The chemical problem here is to cover a mixed surface, where aromatic rings sit among charged and polar side chains across helices, loops and strands. A binder has to bury the greasy parts without leaving polar groups short of both water and partners. The target is an HTH iclR-type domain-containing protein from Campylobacterota, possibly just one domain of it.

Target sequence: MSKNNGKFDLVFTTIIHKSRISHGLSNNDYCIANAIYHLSNNPDSKFKGWYFGKTETLAKMFEFSRATAYNCVQTLIEKGLVEKDIESGFLRTSKLWWSDFVNNTIVNKSKN

Starting antibody Fv: VH: EVQLVQSGAEVKKPGESLKISCKGSGYDFSFAPVGWVRQMPGKGLEWMGDILPYFDEIYYSEKFKVQVTISADKSISTAYLQWSSLKASDTAMYYCARSNWARMDAFDYWGQGTLVTVSS VL: DIVMTQTPLSLSVTPGQPASISCRSSQSLLTKFGTSFLHWYLQKPGQSPQLLIYEESKRFEGVPDRFSGSGSGTDFTLKISRVEAEDVGVYYCMQVLQSPETFGQGTKVEIK

Computed backbone of the complex, before any changes:
């Protein structure tokens, strides 16, 4: 890990393929969105709710090229699942991500 | 008014240590990477590495990773480049620069440079 | 490492005439969104480098519109539509696709 055994060590990514496919995401897109979600939701962050690390950090986490990670982020922004602050460039997952990839899956699990 | 101000010129002998500094102001220093760029006399620019101060997250060019140490002190908004044992071949101008996330990691603001001269 | 090759290495231009600087990368720098991992800098005599063009073709704040950038993934061009005395210096292209980031050798622009 590029973060020196930091508290953001993602051991695995659970991919909900139904949500992934319905939004037209690659597995790599999903991995990047999920990483942004977890890394932005750190309560100890000065910029709580935002990911402010390098794109290369995301790339190295999954052994992606920097180009792959960049393209995934831009695809996620285009699809409305990730938001970028225009002035800082910081990233976060959107309400659409929360509704369709987090809350929806939790509700479906509890009903079944 | 983003500014990067570097420490003054240095004249050193081979084998001596050195730590040069780059102080950033006019922005949230801890949350933007600072890169280091070498320019040998009469030569072009070479990327040495960068640091994101908030995480102490450092990336080195393989060429430089055993030759220099990059560090930062967030409390005084300062990045450092240091050598434990200088060589004559370390004679160069050294620039620090701020990387901009929103502009694909372009170096949008640069320090004035620190000239390091290493001679016997 | 990605090798960046600039041509010409030196250019003498009559004031008011156009100038064109080429930069070739040893591999494609293209994103899937029509821009590239490429920036241009100018180092005026006795000064630090300054950002001119980022992401292949986007002008940085305060850069005159006589500067333009274009490219095709491996071949990039910086154009100055009318060279002025203040444009003298060394122009560098830089790739940020992969570590180590690399610069071209520089193109020195002088006034005849």
């Amino acid at each position: 890990m590029s973060k020196n055994n930091g508290k953001f060590d993602l051991v695995f990514t659970t991919i909900i393929h139904k949500s992934r496919i319905s939004h037209g995401l690659s597995n790599n897109d999903y991995c990047i969105a999920n990483a942004i979600y977890h890394l932005s939701n750190n309560p100890d962050s000065k910029f709580k709710g935002w990911y402010f690390g390098k794109t290369e950090t995301l790339a190295k986490m999954f052994e992606f090229s920097r180009a792959t990670a960049y393209n995934c982020v831009q695809t996620l922004i285009e699809k409305g699942l990730v938001e970028k602050d225009i002035e800082s460039g910081f990233l976060r997952t959107s309400k659409l991500w929360w509704s369709d990839f987090v809350n929806n899956t939790i509700v479906n699990k509890s009903k079944n | 008014e983003v500014q990067l101000v570097q420490s003054g010129a240095e004249v050193k002998k081979p084998g001596e240590s050195l730590k040069i500094s780059c102080k950033g102001s006019g922005y949230d220093f801890s949350f933007a990477p600072v890169g280091w760029v070498r320019q040998m006399p009469g030569k072009g620019l070479e990327w040495m590495g960068d640091i994101l101060p908030y995480f102490d997250e450092i990336y080195y060019s393989e060429k430089f990773k055993v030759q220099v140490t990059i560090s930062a002190d967030k409390s005084i908004s300062t990045a450092y480049l240091q050598w434990s044992s200088l060589k004559a071949s370390d004679t160069a101008m050294y620039y620090c620069a701020r990387s901009n996330w929103a502009r694909m990691d372009a170096f949008d603001y640069w320090g004035q440079g620190t000239l390091v001269t290493v001679s016997s | 490492d990605i090798v960046m090759t600039q041509t010409p290495l030196s250019l003498s231009v009559t004031p008011g005439q156009p100038a064109s600087i080429s930069c070739r990368s040893s591999q494609s720098l293209l994103t899937k969104f029509g821009t590239s991992f490429l920036h241009w800098y100018l180092q005026k005599p006795g000064q630090s480098p300054q950002l001119l063009i980022y992401e292949e073709s986007k002008r940085f704040e305060g850069v005159p519109d006589r500067f333009s950038g274009s490219g095709s993934g491996t071949d990039f061009t910086l154009k100055i539509s009318r060279v002025e005395a203040e444009d003298v210096g060394v122009y560098y292209c830089m790739q940020v696709l992969q570590s180590p980031e690399t610069f071209g050798q520089g193109t020195k622009v002088e006034i005849k």

All structures are predicted, and the binding outcomes are computed from their interfaces, not measured. Numbering is sequential along each chain, and binder residues are labelled heavy or light. The baseline is the best design so far.

## Candidate 1: heavy F31I and light S99W

Heavy F31 in CDR-H1 rests against target K46, F47 and F52, while light S99 in CDR-L3 only grazes target E56 and R66. Set against the baseline, this variant is a far weaker predicted binder. It has no reliable pose, and either the lost ring or the added bulk could be responsible.

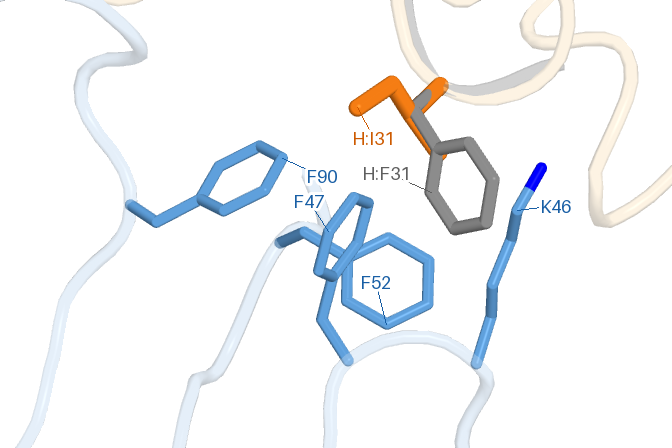
Heavy F31I, with the old side chain gray, the new one orange, and target K46, F47, F52 and F90 blue. Only one of the repeated predictions is pictured each time, with dashes for its possible hydrogen bonds; the text follows the consensus of the predictions, so the two can differ.

## Candidate 2: heavy P33A and light F33L

Heavy P33 in CDR-H1 touches target K54, and light F33 in CDR-L1 lies along a helix at target N71, Q74, T75 and E78. The prediction comes back much worse than the baseline. The docking is uncertain, and since both mutations trim a contacting side chain, this pair cannot separate their effects.

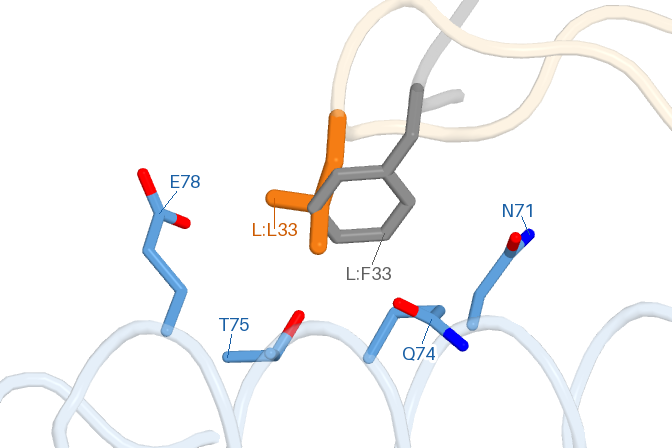
Light F33L beside target N71, Q74, T75 and E78.

## Candidate 3: heavy Y54E and light F33N

Heavy Y54 in CDR-H2 leans on target F52, and light F33 covers the helix around target Q74. Predicted recognition is far poorer than in the baseline. No dependable pose emerges. Trading two rings for polar groups probably costs packing, though neither mutation is isolated.

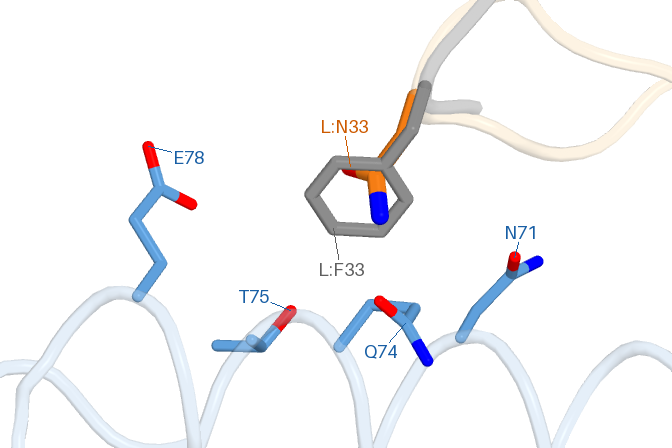
Light F33N with target N71, Q74, T75 and E78.

## Candidate 4: heavy A102T

Heavy A102 in CDR-H3 brushes target K84 and I86 through G89. With threonine, predicted binding is sharply diminished. The complex cannot be placed with confidence, but a branched side chain may be too large this close to the target loop.

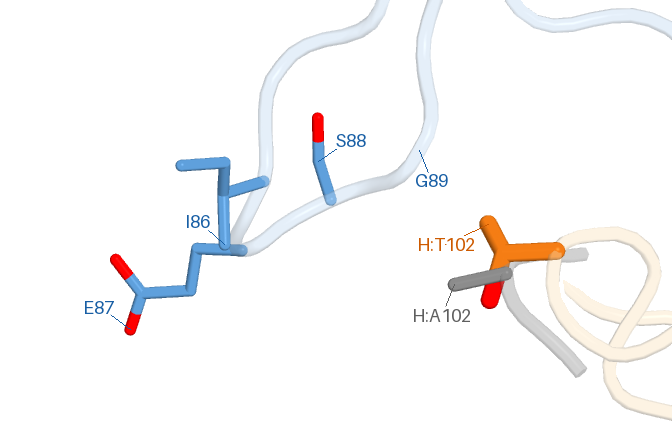
Heavy A102T near target I86, E87, S88 and G89.

## Candidate 5: light T31S

Light T31 in CDR-L1 sits against target Y70. The serine variant is modelled as a far weaker binder than the baseline. Its contacts are unresolved. Serine keeps the hydroxyl, so the missing methyl group is the likely cause, through packing or loop shape.

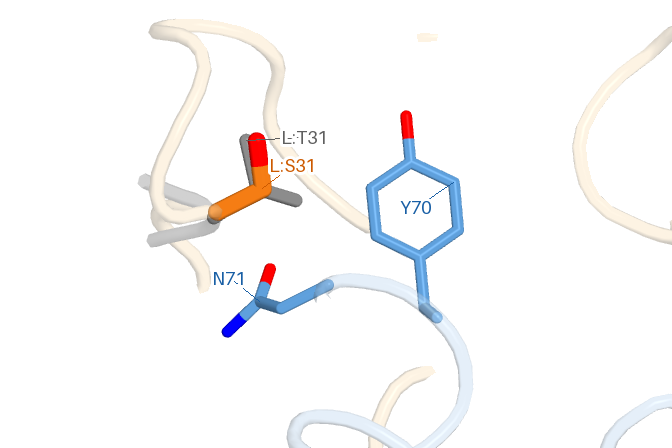
Light T31S beside target Y70 and N71.

## Candidate 6: light E55M

Light E55 in CDR-L2 makes only glancing contact with target Y70. Against the baseline, methionine is computed to be worse. There is no trustworthy pose, and the faint original contact does not explain the loss.

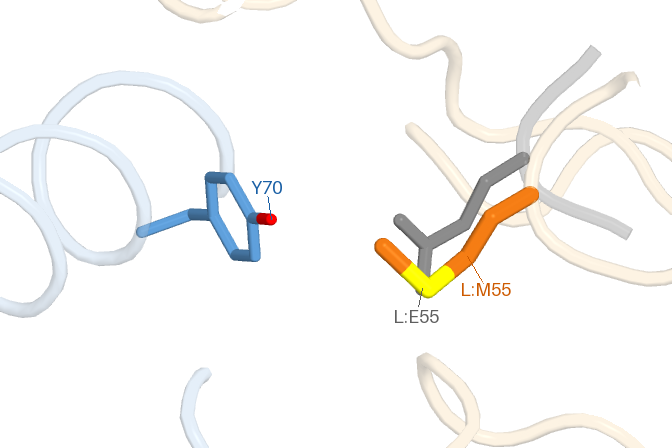
Light E55M and target Y70.

## Candidate 7: heavy Y54F

This mutation removes the hydroxyl from heavy Y54, whose ring meets target F52. Predicted recognition improves over the baseline, so the mutation is carried forward. Heavy F54 keeps target F52 and adds target N42, D44 and S45. Without a hydroxyl to accommodate, the ring probably settles closer to that loop.

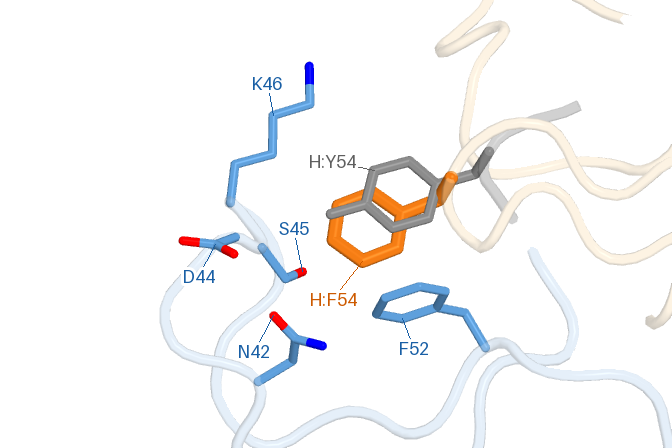
Heavy Y54F among target N42, D44, S45, K46 and F52.

## Candidate 8: heavy I58Y

Heavy I58 in CDR-H2 has no consistent target contact. With tyrosine, expected binding is greatly diminished. The new ring reaches target K3, while heavy F31 loses touch with target S45. These small shifts hardly explain the drop, though tyrosine might disturb its contacting neighbours, heavy E57 and Y59.

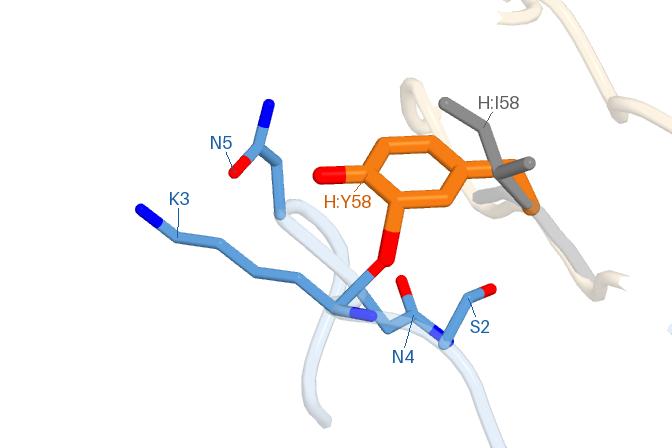
Heavy I58Y near target S2, K3, N4 and N5.

## Candidate 9: light F33L

This time leucine alone replaces the ring spanning target N71, Q74, T75 and E78. The variant is a much weaker predicted binder than the baseline. No convincing pose remains. Hydrophobicity is apparently insufficient here, and the helix may need the broad, flat face of a ring.

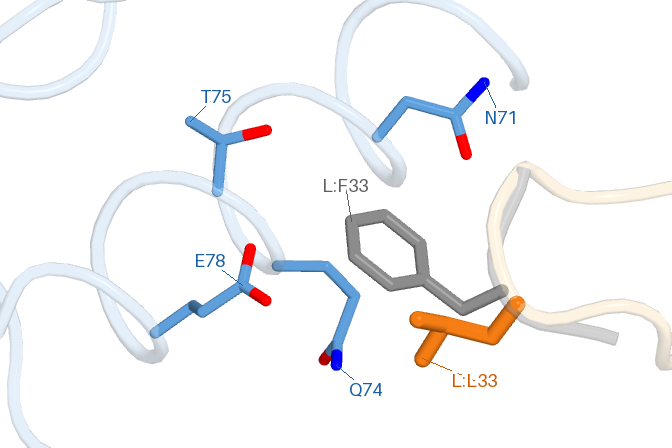
Light F33L against target N71, Q74, T75 and E78.

## Candidate 10: heavy D50V

Heavy D50 in CDR-H2 forms a salt bridge with target K54. The computed result for valine is far worse than the baseline. The pose is uncertain, but valine cannot pair with a charge, so the lysine would probably be buried without its partner.

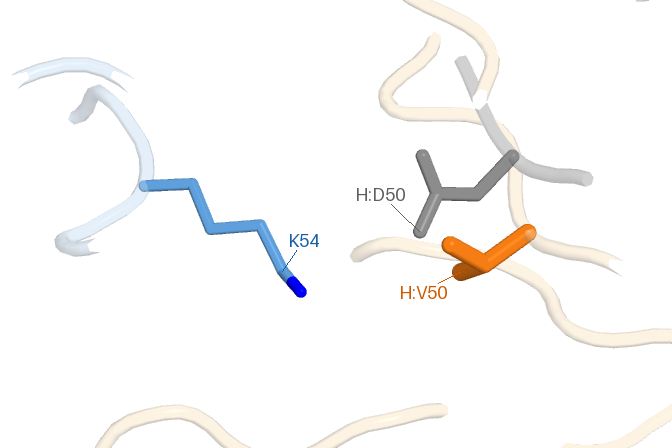
Heavy D50V and target K54.

## Candidate 11: heavy F55I

Heavy F55 in CDR-H2 nestles against target F8 and F52. With isoleucine, modelled recognition is much poorer than in the baseline. New contacts cannot be assigned reliably. A shorter, branched side chain probably fails to bridge the two target rings.

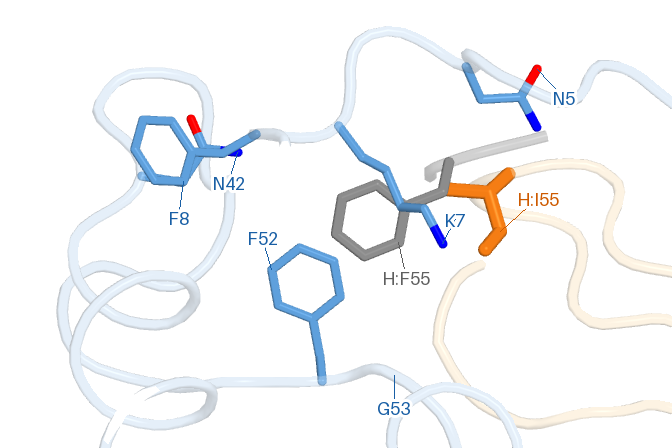
Heavy F55I with target F8, F52 and nearby residues.

## Candidate 12: heavy W101L

Heavy W101 in CDR-H3 contacts target F52, G53, K54, G89 and F90. With leucine, predicted binding is greatly enhanced, and this becomes the baseline. Heavy L101 retains target K54 and F90, while heavy F31 loses target S45. The contacts alone do not explain the gain. Tryptophan may crowd a space that leucine fills comfortably, so touching more residues need not mean fitting better.

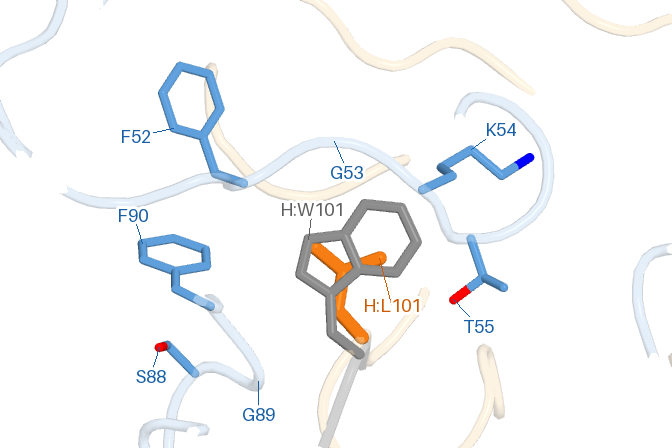
Heavy W101L among target residues including F52, G53, K54, G89 and F90.

## Candidate 13: heavy D56S

Heavy D56 in CDR-H2 makes no lasting contact with the target. The variant is predicted to bind about as well as the baseline, which stays unchanged. Serine also finds no steady partner, suggesting that the charge here matters little.

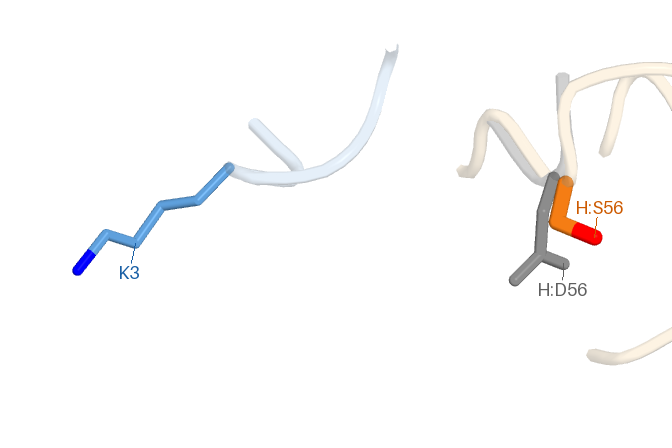
Heavy D56S and target K3.

## Candidate 14: light F33A

Alanine removes the ring that covers target N71, Q74, T75 and E78. Compared with the baseline, the prediction is far worse. Light A33 holds no stable contact, although light K32 gains a hydrogen bond to target T75 and a salt bridge to target E78. Those polar links apparently cannot replace the ring's packing.

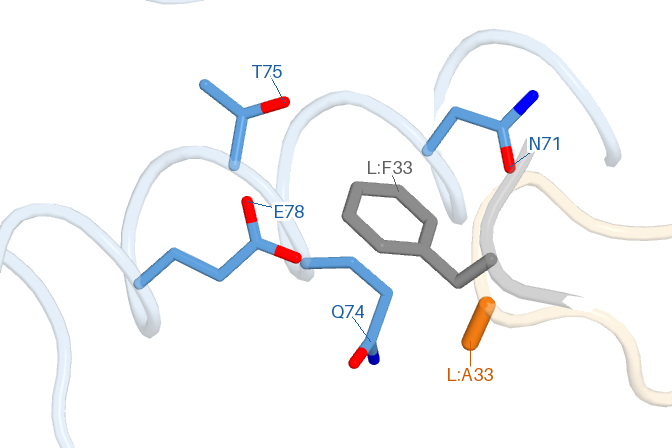
Light F33A beside target N71, Q74, T75 and E78.

## Candidate 15: heavy F31Y and heavy N100S

Heavy F31 lies against target K46, F47 and F52, while heavy N100 in CDR-H3 just skims target E87. Predicted recognition improves over the baseline, and both mutations are kept. Heavy Y31 preserves the packing and hydrogen bonds to the backbone of target K46, whereas heavy S100 has no persistent contact. Elsewhere, heavy L52 gains target G53 and heavy F55 regains target F8. The hydrogen bond plausibly helps, but neither mutation can be credited alone.

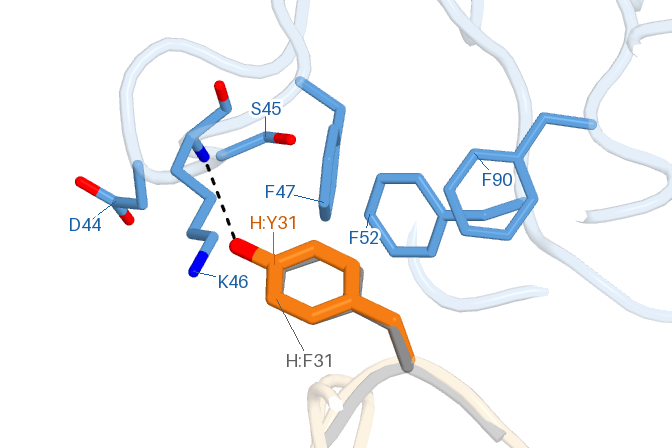
Heavy F31Y with target K46, F47, F52 and nearby residues.

## What the predictions favor

The best design overall carries heavy F31Y, Y54F, N100S and W101L, with the light chain unchanged. Its interface is confidently modelled, and it is predicted to bind far better than the start.

Final sequence: VH: EVQLVQSGAEVKKPGESLKISCKGSGYDFSYAPVGWVRQMPGKGLEWMGDILPFFDEIYYSEKFKVQVTISADKSISTAYLQWSSLKASDTAMYYCARSSLARMDAFDYWGQGTLVTVSS VL: DIVMTQTPLSLSVTPGQPASISCRSSQSLLTKFGTSFLHWYLQKPGQSPQLLIYEESKRFEGVPDRFSGSGSGTDFTLKISRVEAEDVGVYYCMQVLQSPETFGQGTKVEIK

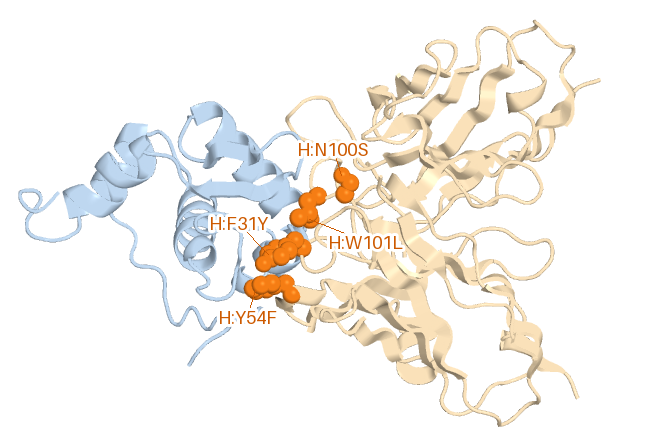
The final complex, with the target pale blue, the binder pale orange and the mutated side chains as orange spheres.

Around target F52, the predictions favor aromatic rings: tyrosine or phenylalanine at heavy 31, and phenylalanine at heavy 54 and 55. Target K54 is best served by an acidic partner at heavy 50, with leucine preferred to tryptophan at heavy 101. Along the helix, the favored residues are threonine at light 31 against target Y70 and phenylalanine at light 33 over target N71, Q74 and T75.

The final model also keeps hydrogen bonds from heavy E57 and Y59 to target T57 and a salt bridge from light E101 to target R66, although no candidate tests them.

The predictions argue against replacing the rings at heavy 55 or light 33 with aliphatic side chains, or removing the charge at heavy 50. Sparse contact does not make a position free to change, either: heavy 56 tolerates serine, but threonine at heavy 102, tyrosine at heavy 58 and methionine at light 55 all lower predicted binding.